# Side-chain changes in a nanobody designed against TetD

The target is the transposon Tn10 TetD protein of *Escherichia coli*.

Target sequence: MYIEQHSRYQNKANNIQLEYDDRQFHTTVIKDVLLWIEHNLDQSLLLDDVANKAGYTKWYFQRLFKKVTGVTLASYIRARRLTKAAVELRLTKKTILEIALKYQFDSQQSFTRRFKYIFKVTPSYYRRNKLWELEAMH

Starting nanobody, numbered sequentially along the chain: EVQLVESGGGLVQPGGSLTLSCAASGFTFSDYIMAWYRQAPGKKRELVAFIMFMGSTAYMDSVKGRFTISRDNAKNSVYLQMNSLRAEDTAVYYCAALRYGREVLSWGQGTLVTVSS

Predicted starting complex, target first:
């Protein structure tokens, strides 16, 4: 740690020190945006709106988000929505259409296609085959 | 009108503790990043800590582990708990509301913290 900080001071221009501080700020912004996304998965989360909330242009935000998280914003949101939907399939009696629309999928068909891609089974099959049901009785 | 009012500064011995408070009005507090800055005599104003609207925090290295920033959106207030105070922490401390990208919307008047034997 001391060697890294000393090296940055001795071997780097002032712009690199400012960039390091900017990375901490930008990383913290992305972490906070992830928390906000998690609480808003059942609402519209358009890239423009999320980027504006974070205070960046659309293009810069997408780059920053991917740099910090490893995935695009759209892929992240979709994966989180599908995970929440899977929980609701197991814990509620809501129809598959109701769950699909809650999490902002355009149709049950679109939801089923994306759900199957991630979970390797249809939403109906997933609901019926609750392997964790005995474990969730805690 | 945007207002930020700091309080809680004072004289404290090295190793002591203080809690700074900042009361905010005139804007939607829960939508803003809140920060504490400090300015020692003859020095530039520097960022001490900030807290995002969902609660994520960051600190300057020299205060990590000693200072804790927190916010109470119901009271439109931000706090800085300062423990294990050192002489180099002596400064005027300012509350700030930031827009995204670290643009300062407003500054408070400041509260003086003096750490001295």
């Amino acid at each position: 740690m001391y060697i890294e900080q000393h090296s940055r001071y001795q071997n780097k221009a002032n712009n690199i020190q400012l960039e390091y501080d900017d990375r901490q700020f930008h990383t913290t912004v992305i972490k906070d945006v992830l928390l906000w996304i998690e609480h808003n998965l059942d609402q519209s989360l358009l890239l423009d709106d999320v980027a504006n909330k974070a205070g960046y242009t659309k293009w810069y935000f997408q780059r920053l988000f991917k740099k910090v998280t490893g995935v695009t914003l759209a892929s992240y949101i979709r994966a989180r929505r599908l995970t929440k939907a899977a929980v609701e399939l197991r814990l509620t009696k809501k129809t598959i259409l109701e769950i699909a629309l809650k999490y902002q999928f355009d149709s049950q068909q679109s939801f089923t296609r994306r759900f199957k891609y991630i979970f390797k089974v249809t939403p109906s099959y997933y609901r019926r085959n609750k392997l964790w049901e005995l474990e969730a009785m805690h | 009108e945007v207002q930020l009012v700091e309080s809680g500064g004072g004289l404290v011995q090295p190793g002591g503790s203080l809690t700074l408070s900042c009361a905010a009005s005139g804007f939607t507090f829960s939508d803003y990043i809140m920060a504490w800055y400090r300015q020692a005599p003859g020095k530039k104003r520097e960022l001490v800590a900030f807290i995002m609207f969902m609660g994520s925090t960051a600190y300057m290295d020299s205060v990590k582990g000693r200072f804790t920033i927190s916010r109470d959106n119901a009271k439109n207030s931000v706090y800085l708990q300062m423990n294990s105070l050192r002489a180099e922490d002596t400064a005027v401390y300012y509350c700030a509301a930031l827009r995204y990208g670290r643009e300062v919307l407003s500054w408070g008047q400041g509260t003086l913290v003096t750490v001295s034997s």

All structures and binding outcomes described here come from computation, and none has been measured experimentally.

## Met52 to Tyr

Changing the binder's Met52 to Tyr in CDR2 is predicted to be neutral. Methionine rests against target Val29 and Asp32. Tyrosine keeps both, reaches Thr28 and hydrogen-bonds to the Phe25 backbone. However, the binder shifts and its Met54 leaves target His39, so gains and losses may cancel. The starting design remains the parent sequence, on which mutants are built until one improves on it.

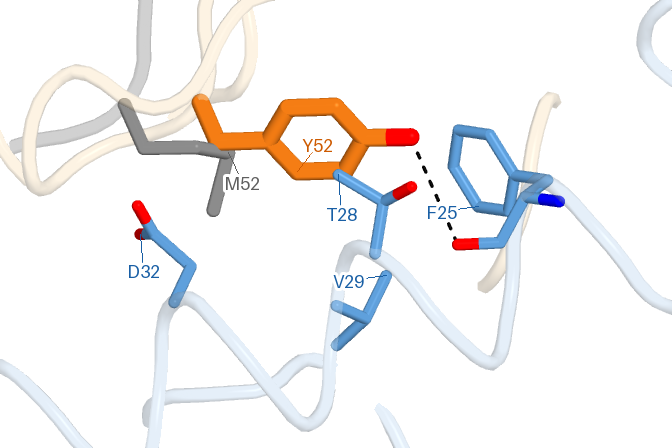
Met52 to Tyr, with the old side chain in gray, the new one in orange, and target Phe25, Thr28, Val29 and Asp32 in blue. These views use one predicted model apiece and draw its polar contacts as dashes; only those that persist from model to model count as bonds in the text.

## Ser56 to His and Arg102 to Ile

Ser56 to His in CDR2, with Arg102 to Ile in CDR3, is predicted to destabilize the complex. In the parent sequence, Ser56 hydrogen-bonds to target Asp32 and Arg102 forms a salt bridge with target Asp22. Histidine may crowd the first site, and isoleucine cannot pair with a charge. The mutant cannot be placed reliably, and either change could be responsible.

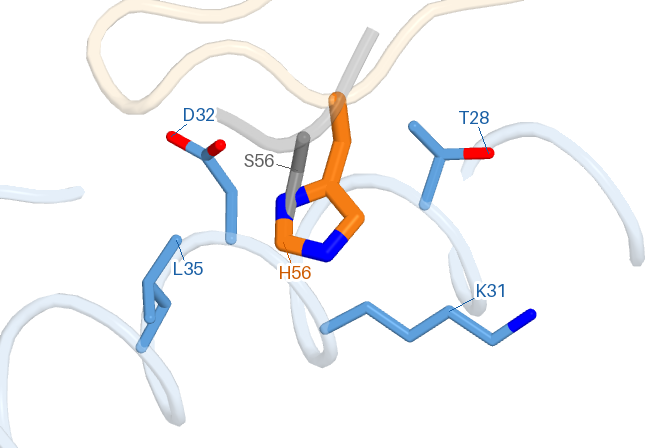
Ser56 to His beside target Thr28, Lys31, Asp32 and Leu35.

## Tyr100 to Gln

With Tyr100 to Gln in CDR3, predicted affinity increases. The tyrosine lies against Gly55 in a target loop, whereas glutamine only grazes it, and the binder shifts. A flexible polar side chain may let the binder settle better, although the contacts alone do not explain the gain. This mutant becomes the parent sequence.

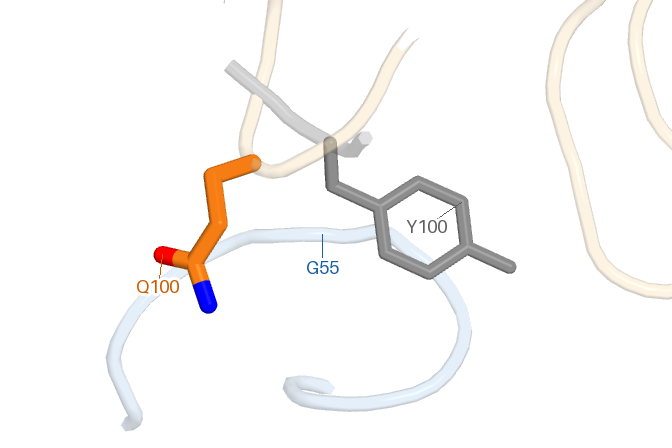
Tyr100 to Gln near target Gly55, with the old binder overlaid on the new pose.

## Gln100 to Tyr and Leu105 to Ala

Combining Gln100 to Tyr with Leu105 to Ala in CDR3 is predicted to be deleterious. Tyrosine returns to target Gly55, but binder Asp31 loses a salt bridge to target Lys53, and binder Phe53 leaves target Trp36. Neither residue at position 105 engages the target consistently. The result fits a preference for glutamine at 100, though the alanine may contribute. Gln100 and Leu105 stay.

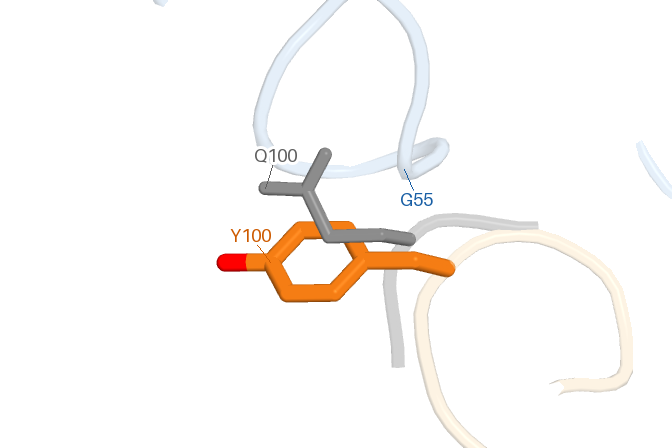
Gln100 to Tyr next to target Gly55.

## Ile33 to Leu, Phe53 to His and Arg102 to Asp

Ile33 to Leu in CDR1, Phe53 to His in CDR2 and Arg102 to Asp in CDR3 are together predicted to be severely damaging. In the parent sequence, Ile33 and Arg102 touch target Phe25, while Phe53 lies against target Trp36 and Lys53. Aspartate at 102 would replace the salt bridge to target Asp22 with like charges. That repulsion is plausible, but the mutant has no dependable modelled position and the changes cannot be separated.

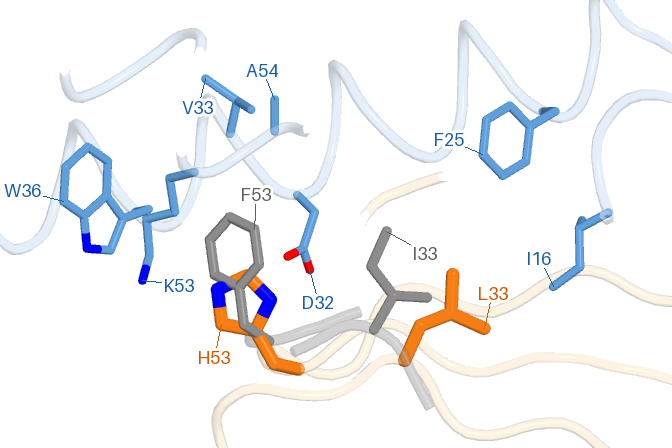
Phe53 to His and Ile33 to Leu, with target residues including Phe25, Asp32, Trp36 and Lys53.

## Phe53 to Pro and Gly101 to Tyr

Phe53 to Pro in CDR2, with Gly101 to Tyr in CDR3, is predicted to stabilize the complex. Proline gives up the contacts with target Trp36 and Lys53 and only brushes Asp32. At binder position 101, glycine's backbone hydrogen bond to target Gly55 gives way to a tyrosine that hydrogen-bonds to target Asp22 and lies against Phe25. Binder Arg102 leaves that ring but keeps its salt bridge.

Tyrosine seems suited to a patch with both an acid and an aromatic ring, although proline may also help by stiffening CDR2. Both changes enter the parent sequence.

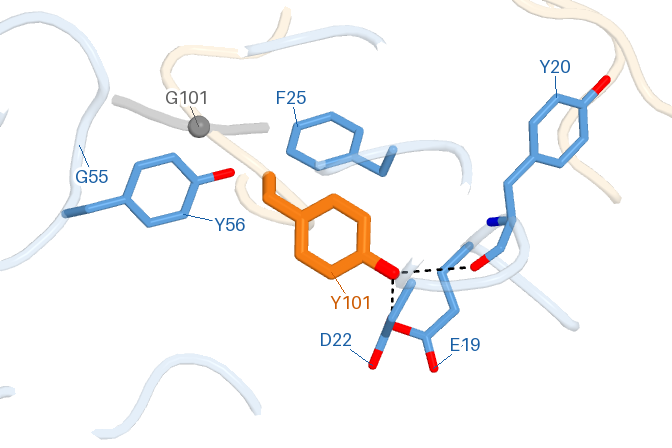
Gly101 to Tyr among target residues including Asp22, Phe25 and Gly55.

## Glu103 to Arg

Glu103 to Arg in CDR3 is predicted to be tolerated, without benefit. Glutamate has no consistent partner, and arginine only skims target Ala13 and Asn14. The binder's first residues also reach target Tyr9, to no net effect. Charge at 103 appears to matter little, and glutamate stays.

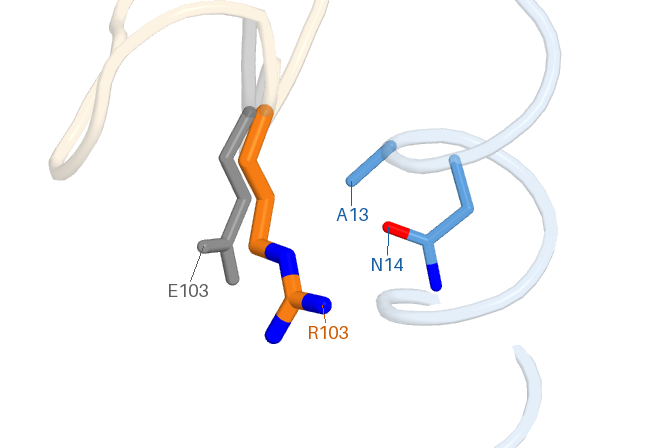
Glu103 to Arg near target Ala13 and Asn14, with the old binder overlaid on the new pose.

## Asp31 to Ser

Asp31 to Ser in CDR1 leaves predicted affinity about the same. The salt bridge from Asp31 to target Lys53 is already absent in this parent sequence, and serine finds no steady partner either, so there is probably little to lose. New framework contacts with target Ile3 and His6 bring no overall gain, and Asp31 stays.

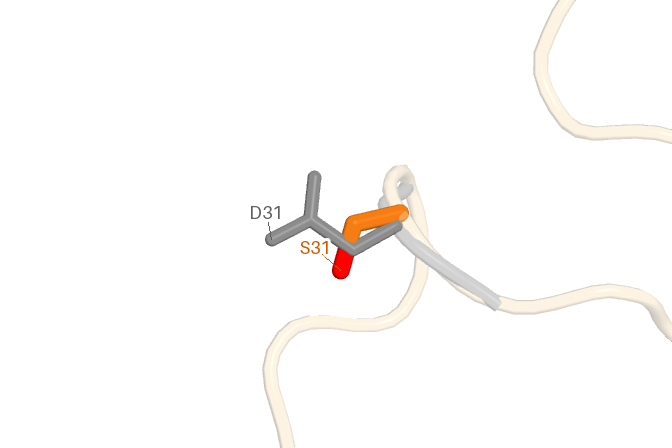
Asp31 to Ser, with the old binder overlaid on the new pose and no target residue near enough to draw.

## Met54 to Ser

With Met54 to Ser in CDR2, predicted affinity decreases sharply. Methionine spreads across target Asp32, Leu35, Trp36 and His39, along one face of a helix, while its backbone hydrogen-bonds to Asp32. The mutant has no reliable docked arrangement. Serine is probably too short and polar to cover this largely hydrophobic patch.

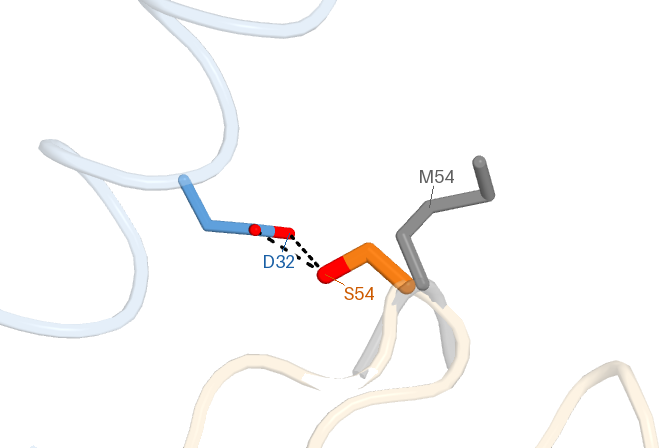
Met54 to Ser near target Asp32, with the old binder overlaid on the new pose.

## Met52 to Lys and Arg102 to Asp

Met52 to Lys in CDR2, with Arg102 to Asp in CDR3, is predicted to destabilize the complex greatly. The original residues meet target Val29 and Asp32, and target Asp22, respectively, while the mutant's contacts are too uncertain to read. Lysine could bury a charge against the valine, and aspartate could repel Asp22. Either might account for the loss.

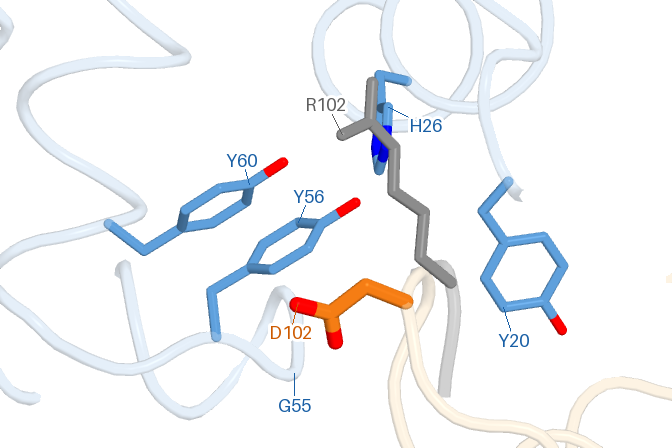
Arg102 to Asp with target Tyr20, His26, Gly55, Tyr56 and Tyr60, the old binder overlaid on the new pose.

## Met54 to Thr, Ala58 to Gly and Tyr101 to Phe

Met54 to Thr and Ala58 to Gly in CDR2, with Tyr101 to Phe in CDR3, are predicted to be strongly deleterious. No trustworthy complex emerges. Threonine lacks methionine's reach along the target helix, glycine removes the methyl group facing target Gln24, and phenylalanine lacks a hydroxyl to offer target Asp22. The earlier serine mutant makes position 54 a likely contributor.

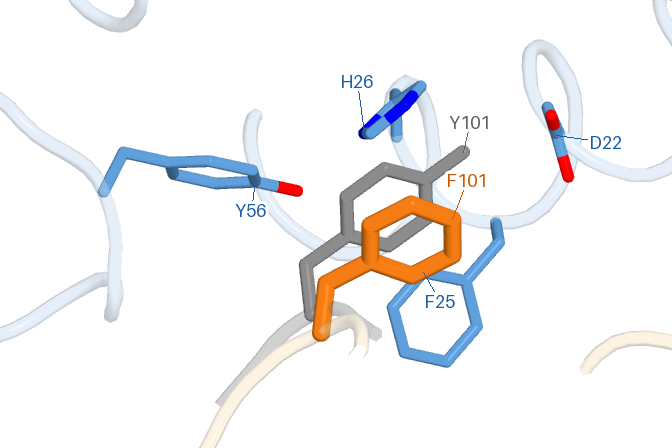
Tyr101 to Phe with target Asp22, Phe25, His26 and Tyr56, the old binder overlaid on the new pose.

## Met54 to Thr, Tyr101 to Phe and Arg102 to Asp

When Met54 to Thr and Tyr101 to Phe come with Arg102 to Asp, predicted affinity decreases steeply. The binder's placement is again uncertain. These changes probably weaken two sites at once, shortening the CDR2 side chain that covers target Leu35 and Trp36 and removing the CDR3 hydroxyl and positive charge that complement target Asp22.

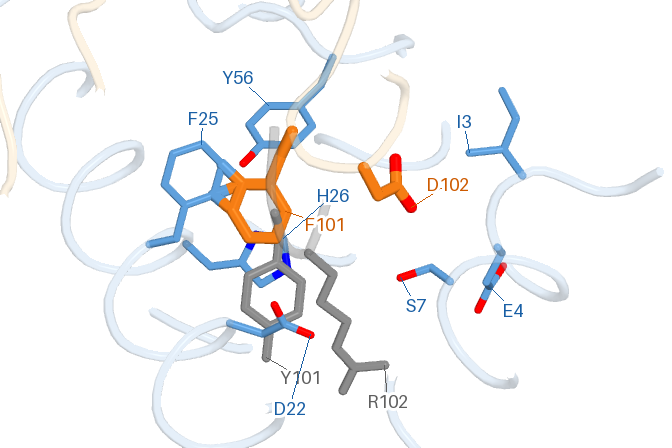
Tyr101 to Phe and Arg102 to Asp, with target residues including Asp22, Phe25 and His26.

## Pro53 to Gln, Ala58 to Asn and Tyr101 to Phe

The mutant carrying Pro53 to Gln, Ala58 to Asn and Tyr101 to Phe is predicted to be neutral. In CDR2, glutamine stays as marginal to target Asp32 as proline, and asparagine trades contact with target Gln24 for a hydrogen bond to Thr28. In CDR3, phenylalanine loses the hydrogen bond to target Asp22 but still lies against it and Phe25, adding Leu18 and Asp21. Binder Arg102 gains a salt bridge to target Asp21.

The Tyr101 hydroxyl therefore seems dispensable here, perhaps because other contacts compensate. The parent sequence is unchanged.

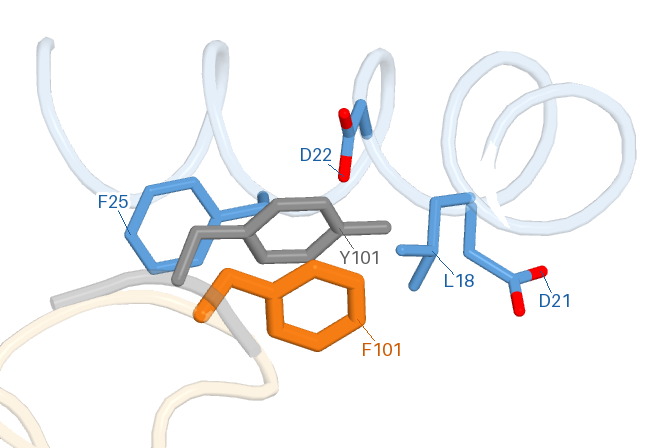
Tyr101 to Phe with target Leu18, Asp21, Asp22 and Phe25, the old binder overlaid on the new pose.

## Phe50 to Gly

Phe50 to Gly in CDR2 is predicted to be damaging. The phenyl ring sits against target Phe25 and Thr28, whereas glycine makes no lasting contact and the binder docks differently. The ring probably supplies hydrophobic surface and helps orient the binder.

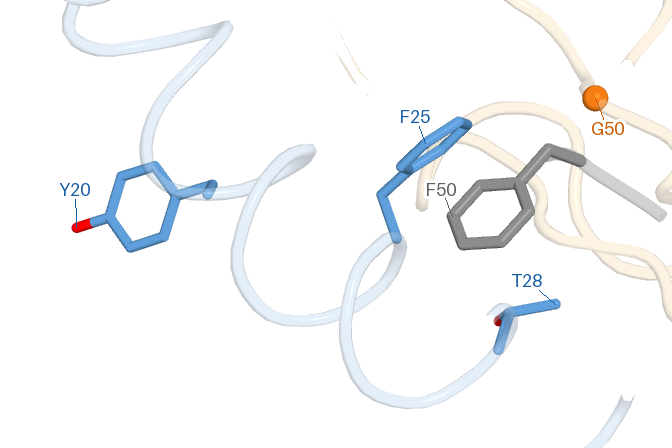
Phe50 to Gly beside target Tyr20, Phe25 and Thr28.

## Gly55 to Asn

Changing the binder's Gly55 to Asn in CDR2 is predicted to be neutral. Both residues hydrogen-bond to target Asp32 through their backbone, which may explain why a side chain makes little difference. Added contacts elsewhere, including binder Tyr101 with target His26, yield no net gain, so glycine stays.

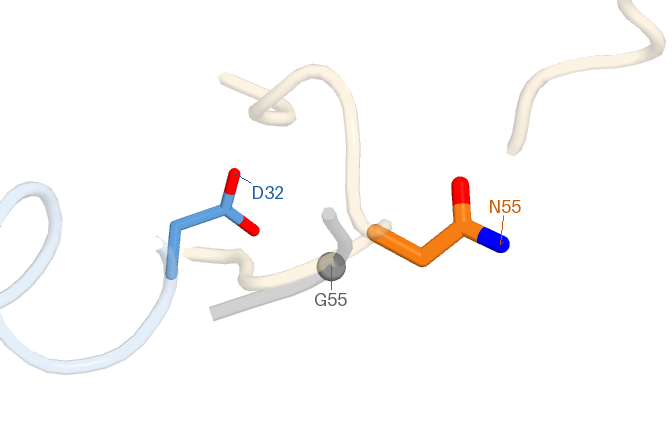
Binder Gly55 to Asn beside target Asp32.

## Met54 to Glu and Ala58 to Asn

Together, Met54 to Glu and Ala58 to Asn in CDR2 are predicted to be highly deleterious. The mutant cannot be docked with confidence. Glutamate would bring a negative charge beside target Asp32 and onto the Leu35 and Trp36 surface that methionine covers. Since Asn58 also appears in a neutral mutant, glutamate is the likelier cause.

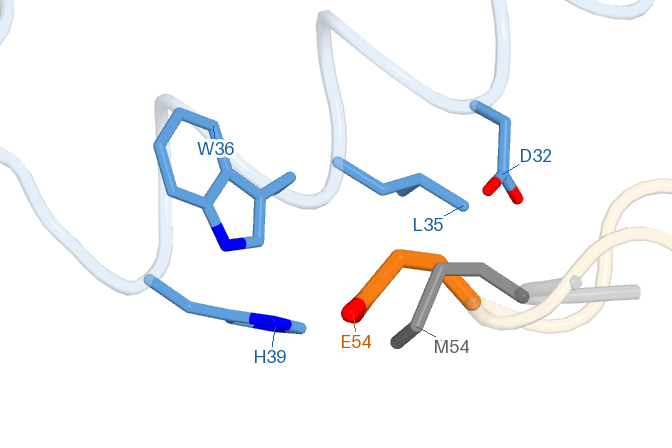
Met54 to Glu with target Asp32, Leu35, Trp36 and His39.

## Gln100 to Leu and Val104 to Leu

With Gln100 to Leu and Val104 to Leu in CDR3, predicted affinity decreases slightly. Neither original residue has a steady partner. Leu100 skims target Phe25, Lys53 and Ala54, while Leu104 touches target Tyr9 and forms a backbone hydrogen bond to it. Meanwhile binder Tyr101 leaves target Phe25, and binder Tyr59 loses its backbone hydrogen bond to target Gln24. The new peripheral contacts may not repay these central losses.

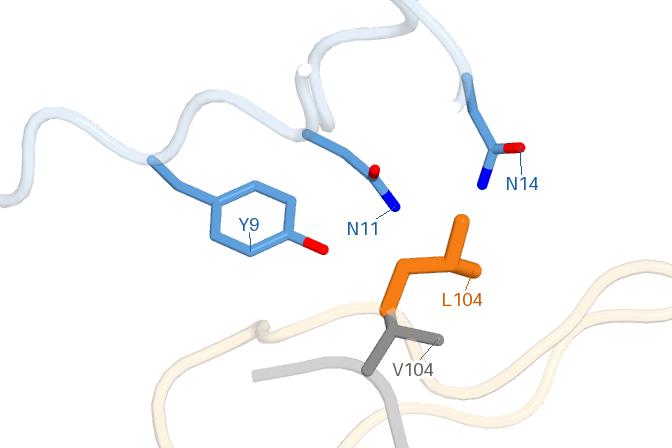
Val104 to Leu near target Tyr9, Asn11 and Asn14.

## Met54 to Lys

Met54 to Lys in CDR2 is predicted to destabilize the complex severely. Lysine is long and could in principle pair with target Asp32, yet no reliable binding arrangement appears. Length alone thus seems insufficient, and the patch around target Leu35 and Trp36 probably needs methionine's nonpolar character too.

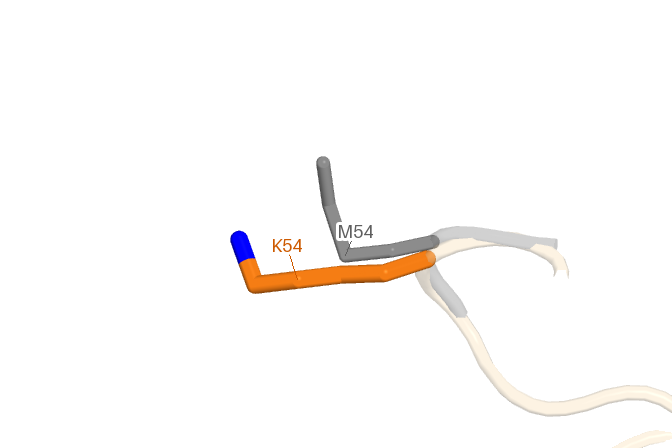
Met54 to Lys, with the old binder overlaid on the new pose and no target residue near enough to draw.

## Thr57 to Ser, Ala58 to Ser and Gln100 to Arg

Thr57 to Ser and Ala58 to Ser in CDR2, with Gln100 to Arg in CDR3, are predicted to be beneficial. Position 57 only grazes target Thr28 before and after. Ser58 keeps alanine's contact with target Gln24, adds a hydrogen bond to it and reaches Thr28. Arg100 brushes target Gly55, where glutamine has no steady contact, and binder Tyr101 gains target His26.

A small hydroxyl group plausibly suits the polar surface facing position 58, but no mutant isolates its contribution. All three changes are carried forward.

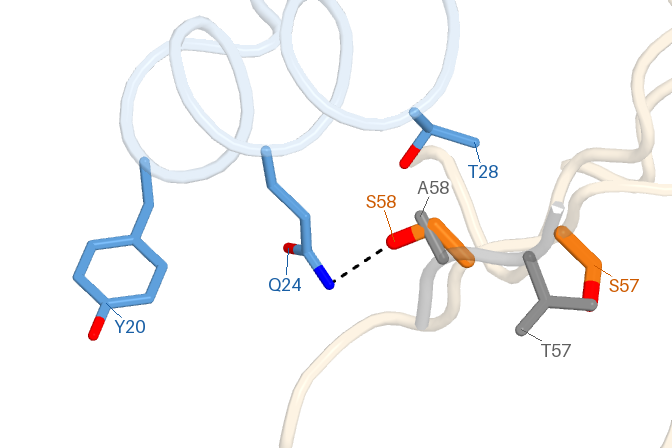
Ala58 to Ser and Thr57 to Ser with target Tyr20, Gln24 and Thr28.

## The final design

The last mutant is the best overall, differing from the start by Phe53 to Pro, Thr57 to Ser, Ala58 to Ser, Tyr100 to Arg and Gly101 to Tyr. It is predicted to form a much more favorable complex than the starting nanobody, with moderate confidence in the modelled interface.

Final sequence: EVQLVESGGGLVQPGGSLTLSCAASGFTFSDYIMAWYRQAPGKKRELVAFIMPMGSSSYMDSVKGRFTISRDNAKNSVYLQMNSLRAEDTAVYYCAALRRYREVLSWGQGTLVTVSS

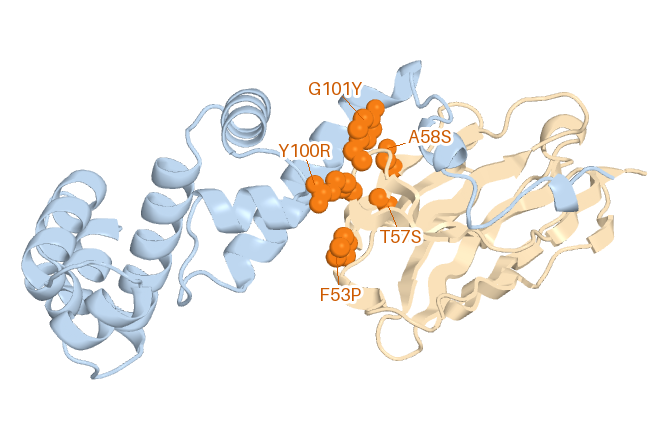
The final complex, with the target in pale blue, the binder in pale orange and side chains that differ from the start as orange spheres.

## What TetD wants from a binder

The predictions favor a binder that covers the target's helical surface from Asp22 to His39. Their clearest preference is for long, nonpolar Met54 against target Leu35 and Trp36. Binder Phe50 supplies an aromatic ring beside target Phe25, with Ile33 and Met52 adding hydrophobic contact on that same stretch.

Polar groups complete the modelled interface. The backbone of binder residues 54 to 56 and the small Ser56 side chain engage target Asp32, while positive Arg102 and an aromatic residue at 101 meet target Asp22. Binder Ser58 and the Tyr59 backbone hydrogen-bond to target Gln24. Position 100 appears to prefer flexible polar residues such as glutamine or arginine.

The predictions argue against short polar or charged residues at binder position 54 and against removing the ring at 50. Every mutant lacking Arg102 also fares worse, although each carries other changes. Extra contacts near the target's N terminus bring no predicted advantage, so preserving the central helical contacts takes priority.